# Substitutions in a minibinder against a PPOX class F420-dependent oxidoreductase

The target is a PPOX class F420-dependent oxidoreductase from an unclassified Streptomyces.

Target sequence: MMPEEVRRSRYISLTTFRKNGTGVPTPVWHAVEGDQLFVLSRDDAWKIKRLRNDPRVEVAVCDLRGNVAEGAERYAGTGRLVEGEELSRIRRMLYRKYTWQYWLTDVPAMIFRRGKRPHAGIVVTL

Starting binder sequence: SLEELIKEGLELYVYALAPYYGLSTEHAKKAAKRFVKIMAENGFDFSKLPEIHDKVMEEELELMGD

The two are predicted to dock like this:
């Protein structure tokens, strides 16, 4: 069941876990469709590596800076890494929501010739 | 002041793009401060913004390593 505050929020914090159990909160670009939460990330991000080891996640509403209000609800769930058509669908969904922000990230790659950085998709169930 | 507004805008730029790089909340804050400092040291030369921003974000991402 997708909490309404998560569905409505512009910003969420996604916590993934190190092997030692330490949670690492990261602000993420997200979209909600039905009862699923979709996150698009670089495939070399640390949260992707953590999810390969431990599928547990926590979600909380946050502000632009990633701050979660004191007393805010934290929703436990799992994150599933996806590829292929599922990833393509997530990419289209997130590009529609965050179009200008993705433009800002593409410019440095073109200027510095860092190579294409493929994406990873995460499907979160709470 | 104008300088304070510029610095705030530079910090917001970091926060808006931190999800793409995958920075933690802690490291996004560190990146924002360092980005402002380096931009100020370069006289707020916005032609250098994409280079400085990407370098700061990638360096901070490496510091996050598990």
């Amino acid at each position: 069941m997708m909490p309404e505050e998560v569905r409505r929020s512009r910003y969420i914090s996604l916590t993934t876990f190190r092997k030692n159990g330490t949670g690492v909160p990261t602000p993420v670009w997200h979209a909600v469709e039905g009862d699923q939460l979709f996150v698009l990330s670089r495939d070399d991000a640390w949260k992707i590596k953590r999810l390969r080891n431990d599928p547990r996640v926590e979600v909380a509403v946050c502000d632009l800076r990633g701050n979660v209000a004191e007393g805010a609800e934290r929703y436990a769930g799992t994150g599933r890494l996806v590829e292929g058509e599922e990833l393509s669908r997530i990419r289209r969904m997130l590009y529609r929501k965050y179009t200008w922000q993705y433009w800002l990230t593409d410019v440095p790659a073109m200027i510095f010739r860092r190579g294409k950085r493929p994406h990873a998709g995460i499907v979160v169930t709470l | 002041s104008l300088e304070e507004l510029i610095k705030e805008g530079l910090e917001l730029y970091v926060y808006a793009l931190a999800p793409y790089y995958g920075l933690s909340t802690e490291h996004a804050k560190k990146a924002a401060k360092r980005f402002v400092k380096i931009m100020a040291e370069n006289g707020f030369d916005f032609s250098k913004l994409p280079e400085i921003h990407d370098k700061v974000m990638e360096e901070e991402l490496e510091l996050m390593g598990d």

All structures and effects come from comparing computed models of the complex, not from measurement.

## Trial 1: arginine 34 to lysine, aspartate 54 to glutamate, leucine 61 to lysine

Binder Arg34 has no lasting target contact, Asp54 rests on target Phe112, and the Leu61 backbone hydrogen-bonds to target Trp46. Were the binder to take on these substitutions, the predicted result would be a large loss of binding. No reliable complex emerges, so the cause is unclear.

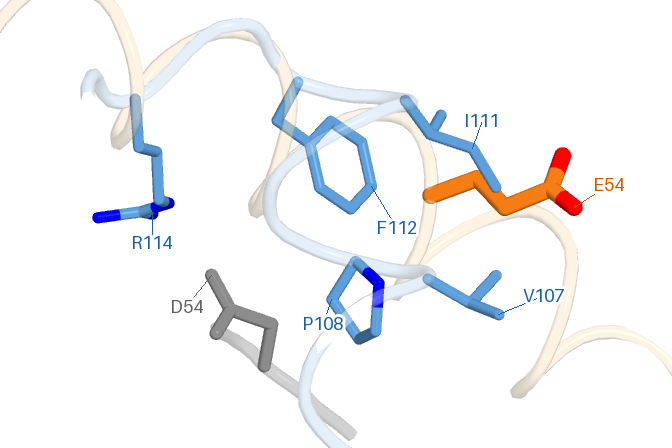
Aspartate 54 (gray) to glutamate (orange), overlaid on the earlier pose, with target Phe112 and Arg114 (blue). Each close-up shows one of several predicted models, with close polar atoms joined by dashes; some don't hold up in repeat predictions, and the text doesn't count them.

## Trial 2: leucine 12 to alanine, leucine 61 to serine, aspartate 66 to arginine

Binder Leu12 and Leu61 meet target Leu64 and Trp46 respectively, while Asp66 forms salt bridges with target Arg18 and Arg50. This variant is a worse predicted binder than the running best. Ser61 keeps the backbone bond, but Ala12 loses its packing and Arg66 only grazes Arg18. Lost hydrophobic contact and charge reversal may both contribute.

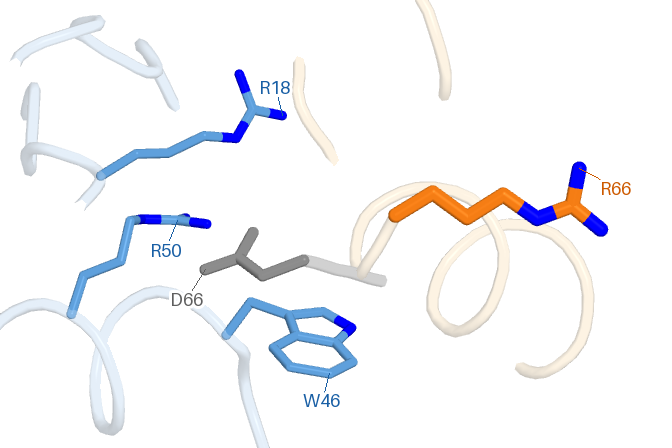
Aspartate 66 to arginine, with target Arg18, Trp46 and Arg50.

## Trial 3: tyrosine 20 to lysine, aspartate 54 to histidine, aspartate 66 to glycine

Binder Tyr20 lies against target Trp29, Arg42, Tyr102 and Thr105; Asp54 meets target Phe112, and Asp66 target Arg18 and Arg50. The computed outcome is a loss of binding. Lys20 gains target Asp106 and His119 but leaves Arg42, His54 shifts to target Arg114, and Gly66 bonds only through its backbone. The new contacts may not repay the missing ring and carboxylates.

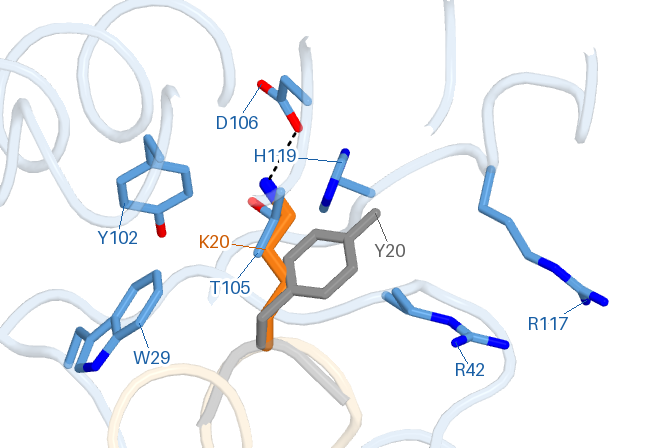
Tyrosine 20 to lysine, with target Trp29, Arg42, Asp106 and His119.

## Trial 4: leucine 17 to tyrosine, leucine 23 to isoleucine, threonine 25 to isoleucine

Binder Leu17 contacts target Trp29, Gln101 and Leu104, Leu23 brushes target Thr26 and Pro27, and Thr25 hydrogen-bonds to target Pro25 and Gly66. The variant shows much poorer predicted binding. It cannot be placed reliably, perhaps partly because isoleucine lacks threonine's hydroxyl.

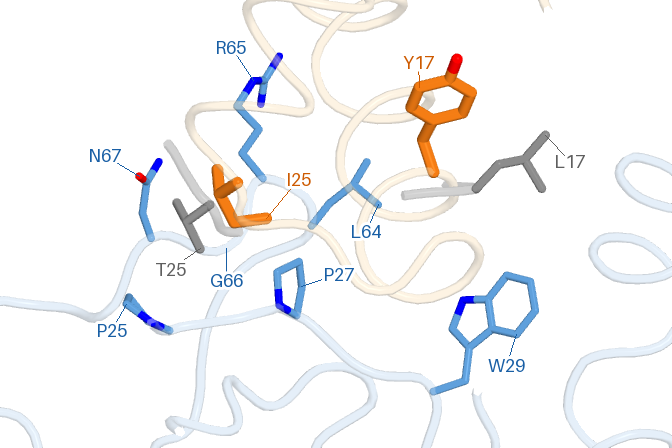
Threonine 25 to isoleucine and leucine 17 to tyrosine, overlaid on the earlier pose, with target Pro25, Trp29 and Gly66.

## Trial 5: alanine 16 to valine, proline 50 to valine, glutamate 58 to arginine

The binder's Ala16 backbone bonds to target Trp29 and Gln101, Pro50 grazes target Phe112, and Glu58 pairs with target Arg42 and Arg117. Were the binder to adopt these substitutions, a large loss of binding would be expected. Its placement becomes uncertain, and repulsion between Arg58 and those arginines is one plausible cause.

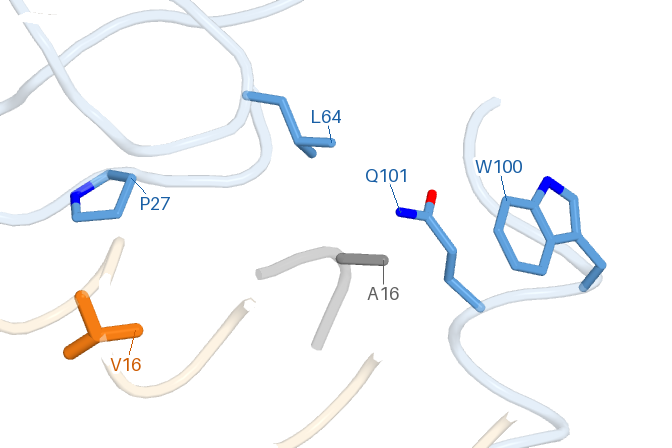
Alanine 16 to valine, overlaid on the earlier pose, with target Trp100 and Gln101.

## Trial 6: tyrosine 13 to isoleucine, tyrosine 21 to leucine, lysine 29 to arginine

Binder Tyr13 lightly touches target Leu104, Tyr21 skims target Arg42 and Ala45, and Lys29 hydrogen-bonds to target Asn67. The variant is modelled as a far worse binder than the running best. No convincing complex forms, which these modest contacts do not explain.

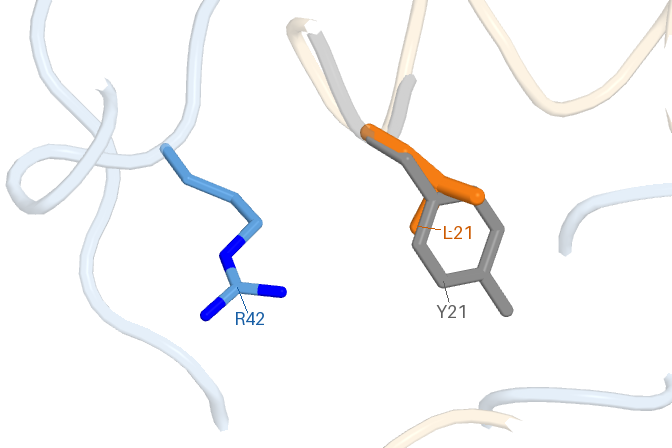
Tyrosine 21 to leucine, with target Arg42.

## Trial 7: proline 50 to glutamate

Binder Pro50, in helix 3, only just reaches target Phe112. The predicted outcome is a large loss of binding. The binder has no dependable position, and so faint a contact offers no explanation.

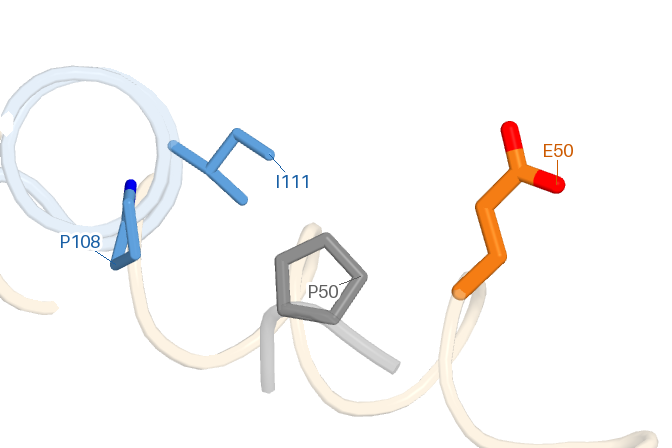
Proline 50 to glutamate, overlaid on the earlier pose, with target Pro108 and Ile111.

## Trial 8: tyrosine 20 to valine, tyrosine 21 to methionine, glycine 22 to serine

Binder Tyr20 nestles against target Trp29 and Arg42, while Tyr21 and the loop residue Gly22 skim the surface around target Ala45. The variant shows much poorer computed binding. Its docking is unresolved, possibly because valine cannot fill the space of the Tyr20 ring.

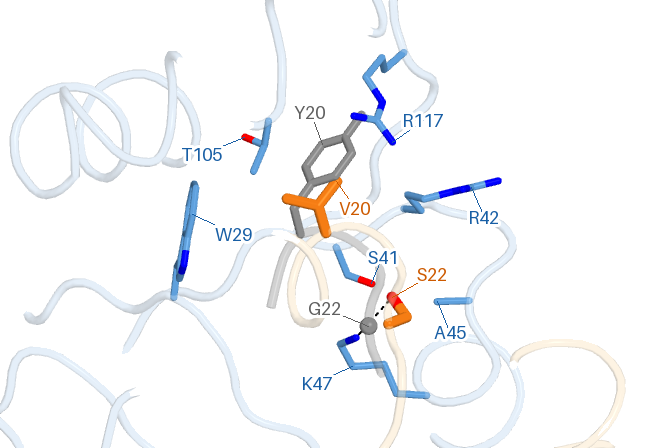
Tyrosine 20 to valine and glycine 22 to serine, with target Trp29, Arg42 and Ala45.

## Trial 9: aspartate 54 to glutamate, leucine 61 to lysine, methionine 64 to glutamate

Along binder helix 3, Asp54 touches target Phe112, while Leu61 and Met64 meet target Trp46. Were the binder to take on these substitutions, the predicted result would be improved binding. The longer Glu54 adds packing with target Pro108 and a salt bridge to target Arg114. Lys61 bonds to the backbone of target Asp44, despite the like charge of target Arg42 nearby, and Glu64 stays against Trp46.

Binder Asp66 loses target Arg18, but Tyr20 gains a backbone bond to Arg42. The added polar contacts plausibly help, and this variant becomes the running best.

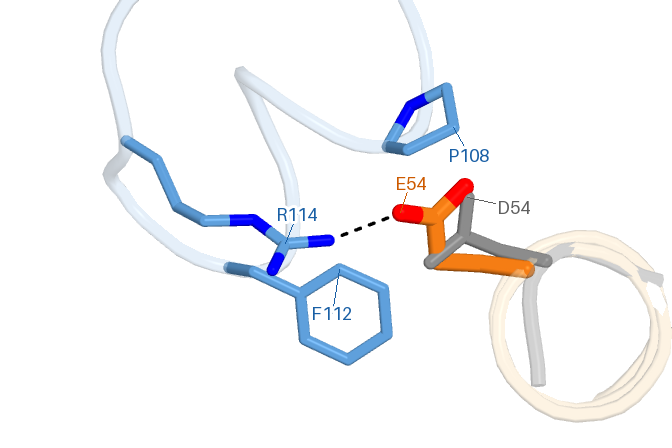
Aspartate 54 to glutamate, with target Pro108, Phe112 and Arg114.

## Trial 10: arginine 34 to lysine

Binder Arg34, in helix 2, has no stable partner on the target. The variant is predicted to be about as good a binder as the running best, and is not kept. Lys34 is similarly unengaged. This sequence differs from that of trial 1 only by having Glu64, so that glutamate appears important alongside Glu54 and Lys61.

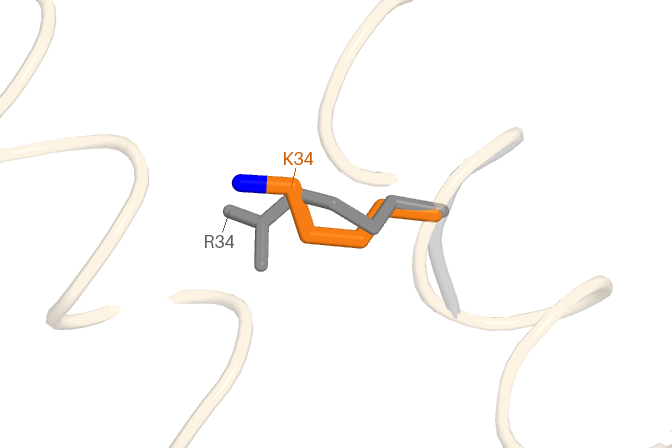
Arginine 34 to lysine, with no target residue close enough to draw.

## Trial 11: glutamate 51 to arginine, glutamate 64 to lysine, aspartate 66 to serine

Binder Glu51 rests on target Phe112 and Glu64 on target Trp46, while Asp66 pairs with target Lys49 and Arg50. The modelled outcome is a large loss of binding. No trustworthy arrangement results, probably because a more positive binder suits this basic surface poorly.

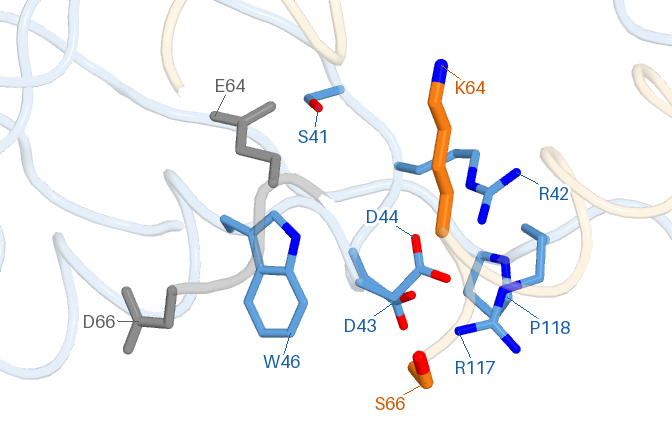
Aspartate 66 to serine and glutamate 64 to lysine, overlaid on the earlier pose, with target Arg42 and Trp46.

## Trial 12: proline 50 to glutamate

In the running best, binder Pro50 lies against target Val107 and Ile111. The variant shows better predicted binding and becomes the running best. Glu50 makes no persistent contact, and binder Tyr13 and Ala16 lose some of theirs, so contacts do not explain the gain. The contrast with trial 7 shows how a substitution's effect can depend on the surrounding sequence.

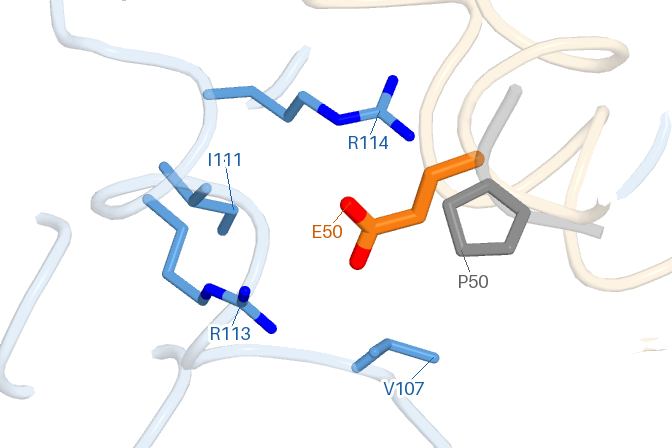
Proline 50 to glutamate, with target Val107, Ile111 and Arg114.

## Trial 13: lysine 29 to glutamine, lysine 61 to leucine, glycine 65 to tryptophan

Binder Lys29 bonds to target Asn67, Lys61 bonds to target Asp44 and Trp46, and Gly65 brushes target Trp46 and Arg50. This variant is a worse predicted binder than the running best. Gln29 keeps Asn67 and adds target Arg65, and the Trp65 backbone reaches target Arg18. Leu61, however, loses the lysine's hydrogen bonds, which may outweigh those gains.

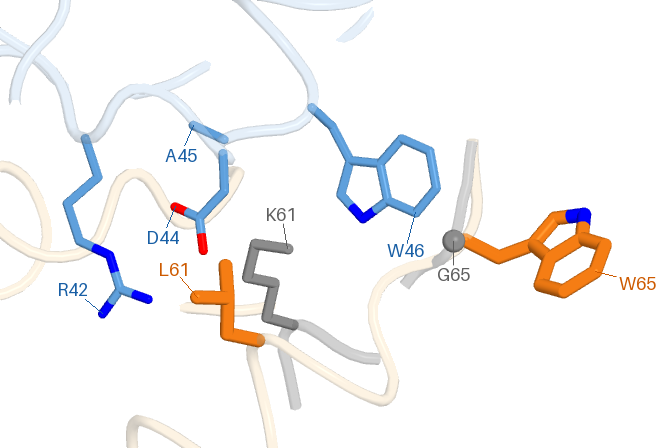
Lysine 61 to leucine and glycine 65 to tryptophan, with target Asp44 and Trp46.

## Trial 14: glutamate 11 to isoleucine

Binder Glu11, in helix 1, makes glancing contact with target Arg65. The computed outcome is a large loss of binding. Ile11 still grazes Arg65, while binder Tyr21 and Lys29 lose contacts and binder Glu8 and Lys61 gain salt bridges. Removing an acid near Arg65 may matter, but these mixed changes hardly explain so large a loss.

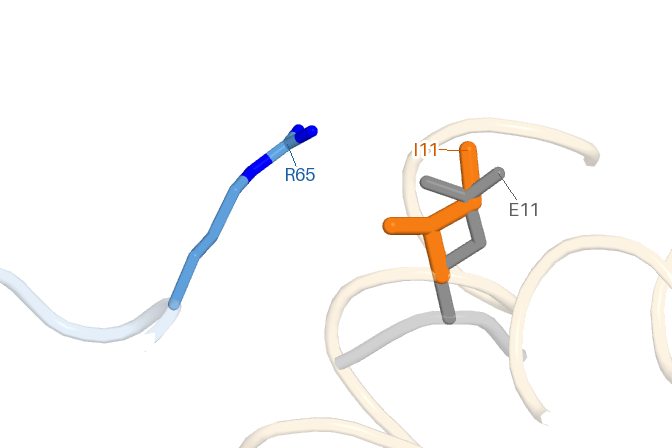
Glutamate 11 to isoleucine, with target Arg65.

## Trial 15: threonine 25 to tryptophan

Binder Thr25 pairs backbone to backbone with target Pro25, and its hydroxyl bonds to the backbone of target Gly66. The variant shows much poorer predicted binding. No credible complex remains, suggesting, in line with trial 4, that this site favors a small hydrogen-bonding side chain.

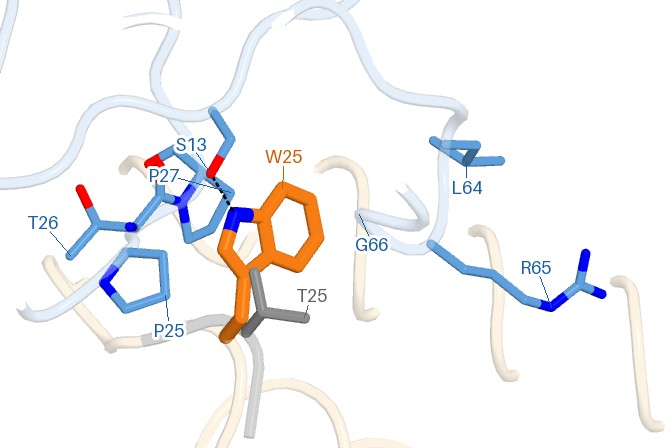
Threonine 25 to tryptophan, with target Pro25, Pro27 and Gly66.

## Trial 16: proline 19 to valine, glutamate 58 to asparagine, lysine 61 to alanine

Binder Pro19 sits on target Pro27, Val28 and Trp29, Glu58 pairs with target Arg42 and Arg117, and Lys61 holds target Asp44 and Trp46. The variant shows far poorer modelled binding. Its position is uncertain, and altered packing, lost salt bridges or the shortened residue 61 could each contribute.

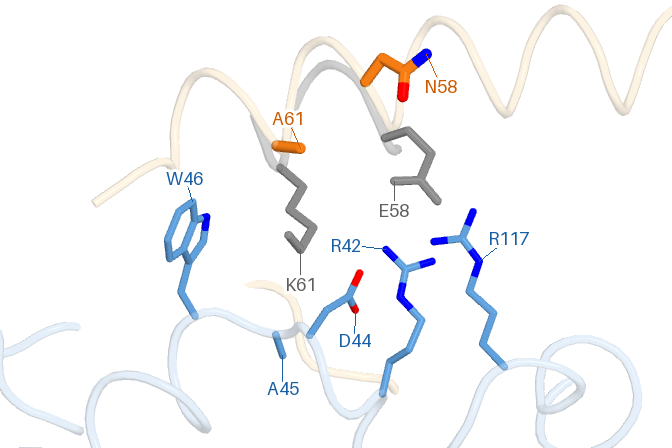
Lysine 61 to alanine and glutamate 58 to asparagine, overlaid on the earlier pose, with target Arg42, Asp44 and Arg117.

## Trial 17: glutamate 64 to isoleucine

Binder Glu64 lies on target Trp46 and now also pairs with target Arg50. Were the binder to take on isoleucine here, a large loss of binding would be expected. The complex is no longer well defined. Because methionine also fares badly alongside Glu54 and Lys61, hydrophobic packing seems unable to replace the negative charge.

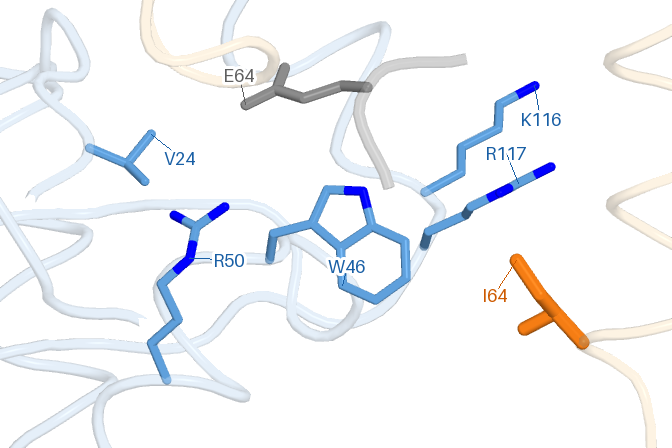
Glutamate 64 to isoleucine, overlaid on the earlier pose, with target Trp46 and Arg50.

## Trial 18: alanine 16 to serine, tyrosine 20 to leucine, glutamate 64 to arginine

Binder Ala16 and Tyr20 engage target Trp29, Tyr20 also holds target Arg42, and Glu64 pairs with target Arg50. The variant is a far worse predicted binder than the running best. It finds no reliable placement, perhaps through the missing ring or repulsion from Arg50.

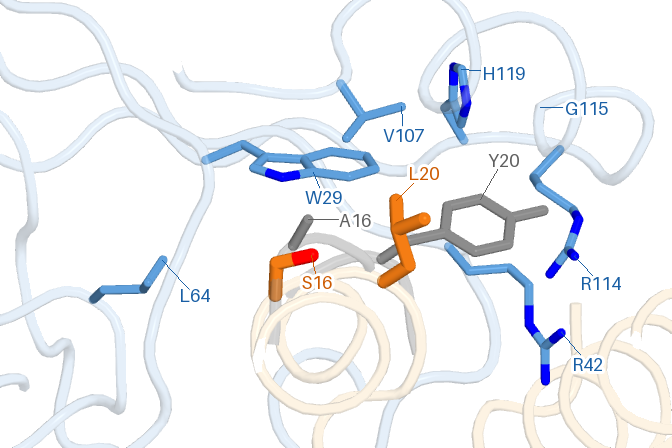
Tyrosine 20 to leucine and alanine 16 to serine, overlaid on the earlier pose, with target Trp29 and Arg42.

## Trial 19: lysine 61 to glutamate

Binder Lys61 lies against target Asp44 and bonds to its backbone. The predicted outcome is a large loss of binding. Glu61 keeps the backbone bond to target Trp46, but loses its hold on Asp44 and probably repels it. Binder Tyr21 and Asp66 also lose packing.

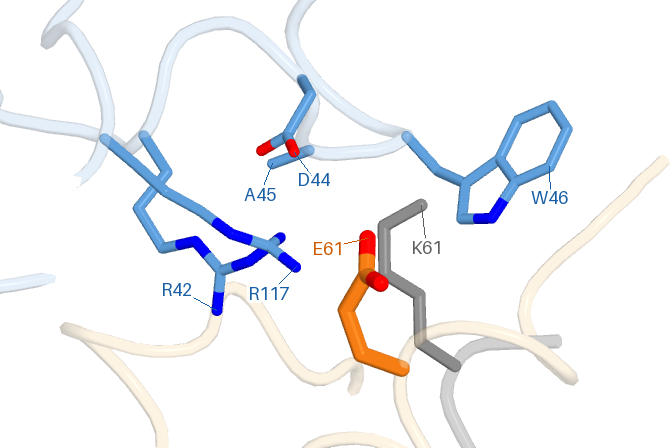
Lysine 61 to glutamate, with target Arg42, Asp44 and Trp46.

## The resulting design

The overall best is the trial 12 design, predicted to bind far better than the start and with a confidently modelled interface. It carries proline 50 to glutamate, aspartate 54 to glutamate, leucine 61 to lysine and methionine 64 to glutamate.

Final binder sequence: SLEELIKEGLELYVYALAPYYGLSTEHAKKAAKRFVKIMAENGFDFSKLEEIHEKVMEEEKELEGD

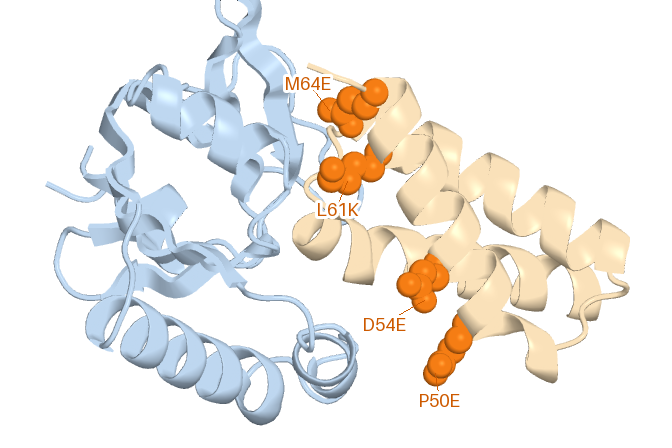
The final complex, with the target pale blue, the binder pale orange and the side chains that differ from the start as orange spheres.

## What the target wants from a binder

The predictions favor acidic side chains along binder helix 3 and its tail: Glu58 facing target Arg42 and Arg117, and Glu64 and Asp66 facing target Trp46 and Arg50. Position 61 is the exception, where lysine suits target Asp44. Glu50 helps only in the design already carrying Glu54, Lys61 and Glu64.

In helix 1, the favored design packs Leu12 and Tyr15 against target Leu64, and the rings of Pro19 and Tyr20 against target Trp29, although no trial isolates these binder residues. In helix 2, it keeps the small, polar Thr25 against the target backbone.

The predictions argue against bulk at binder position 25, an acid at 61, and isoleucine in place of Glu11 or Glu64. Less directly, combined substitutions argue against removing the Tyr20 ring or placing positive charge at 58, 64 or 66.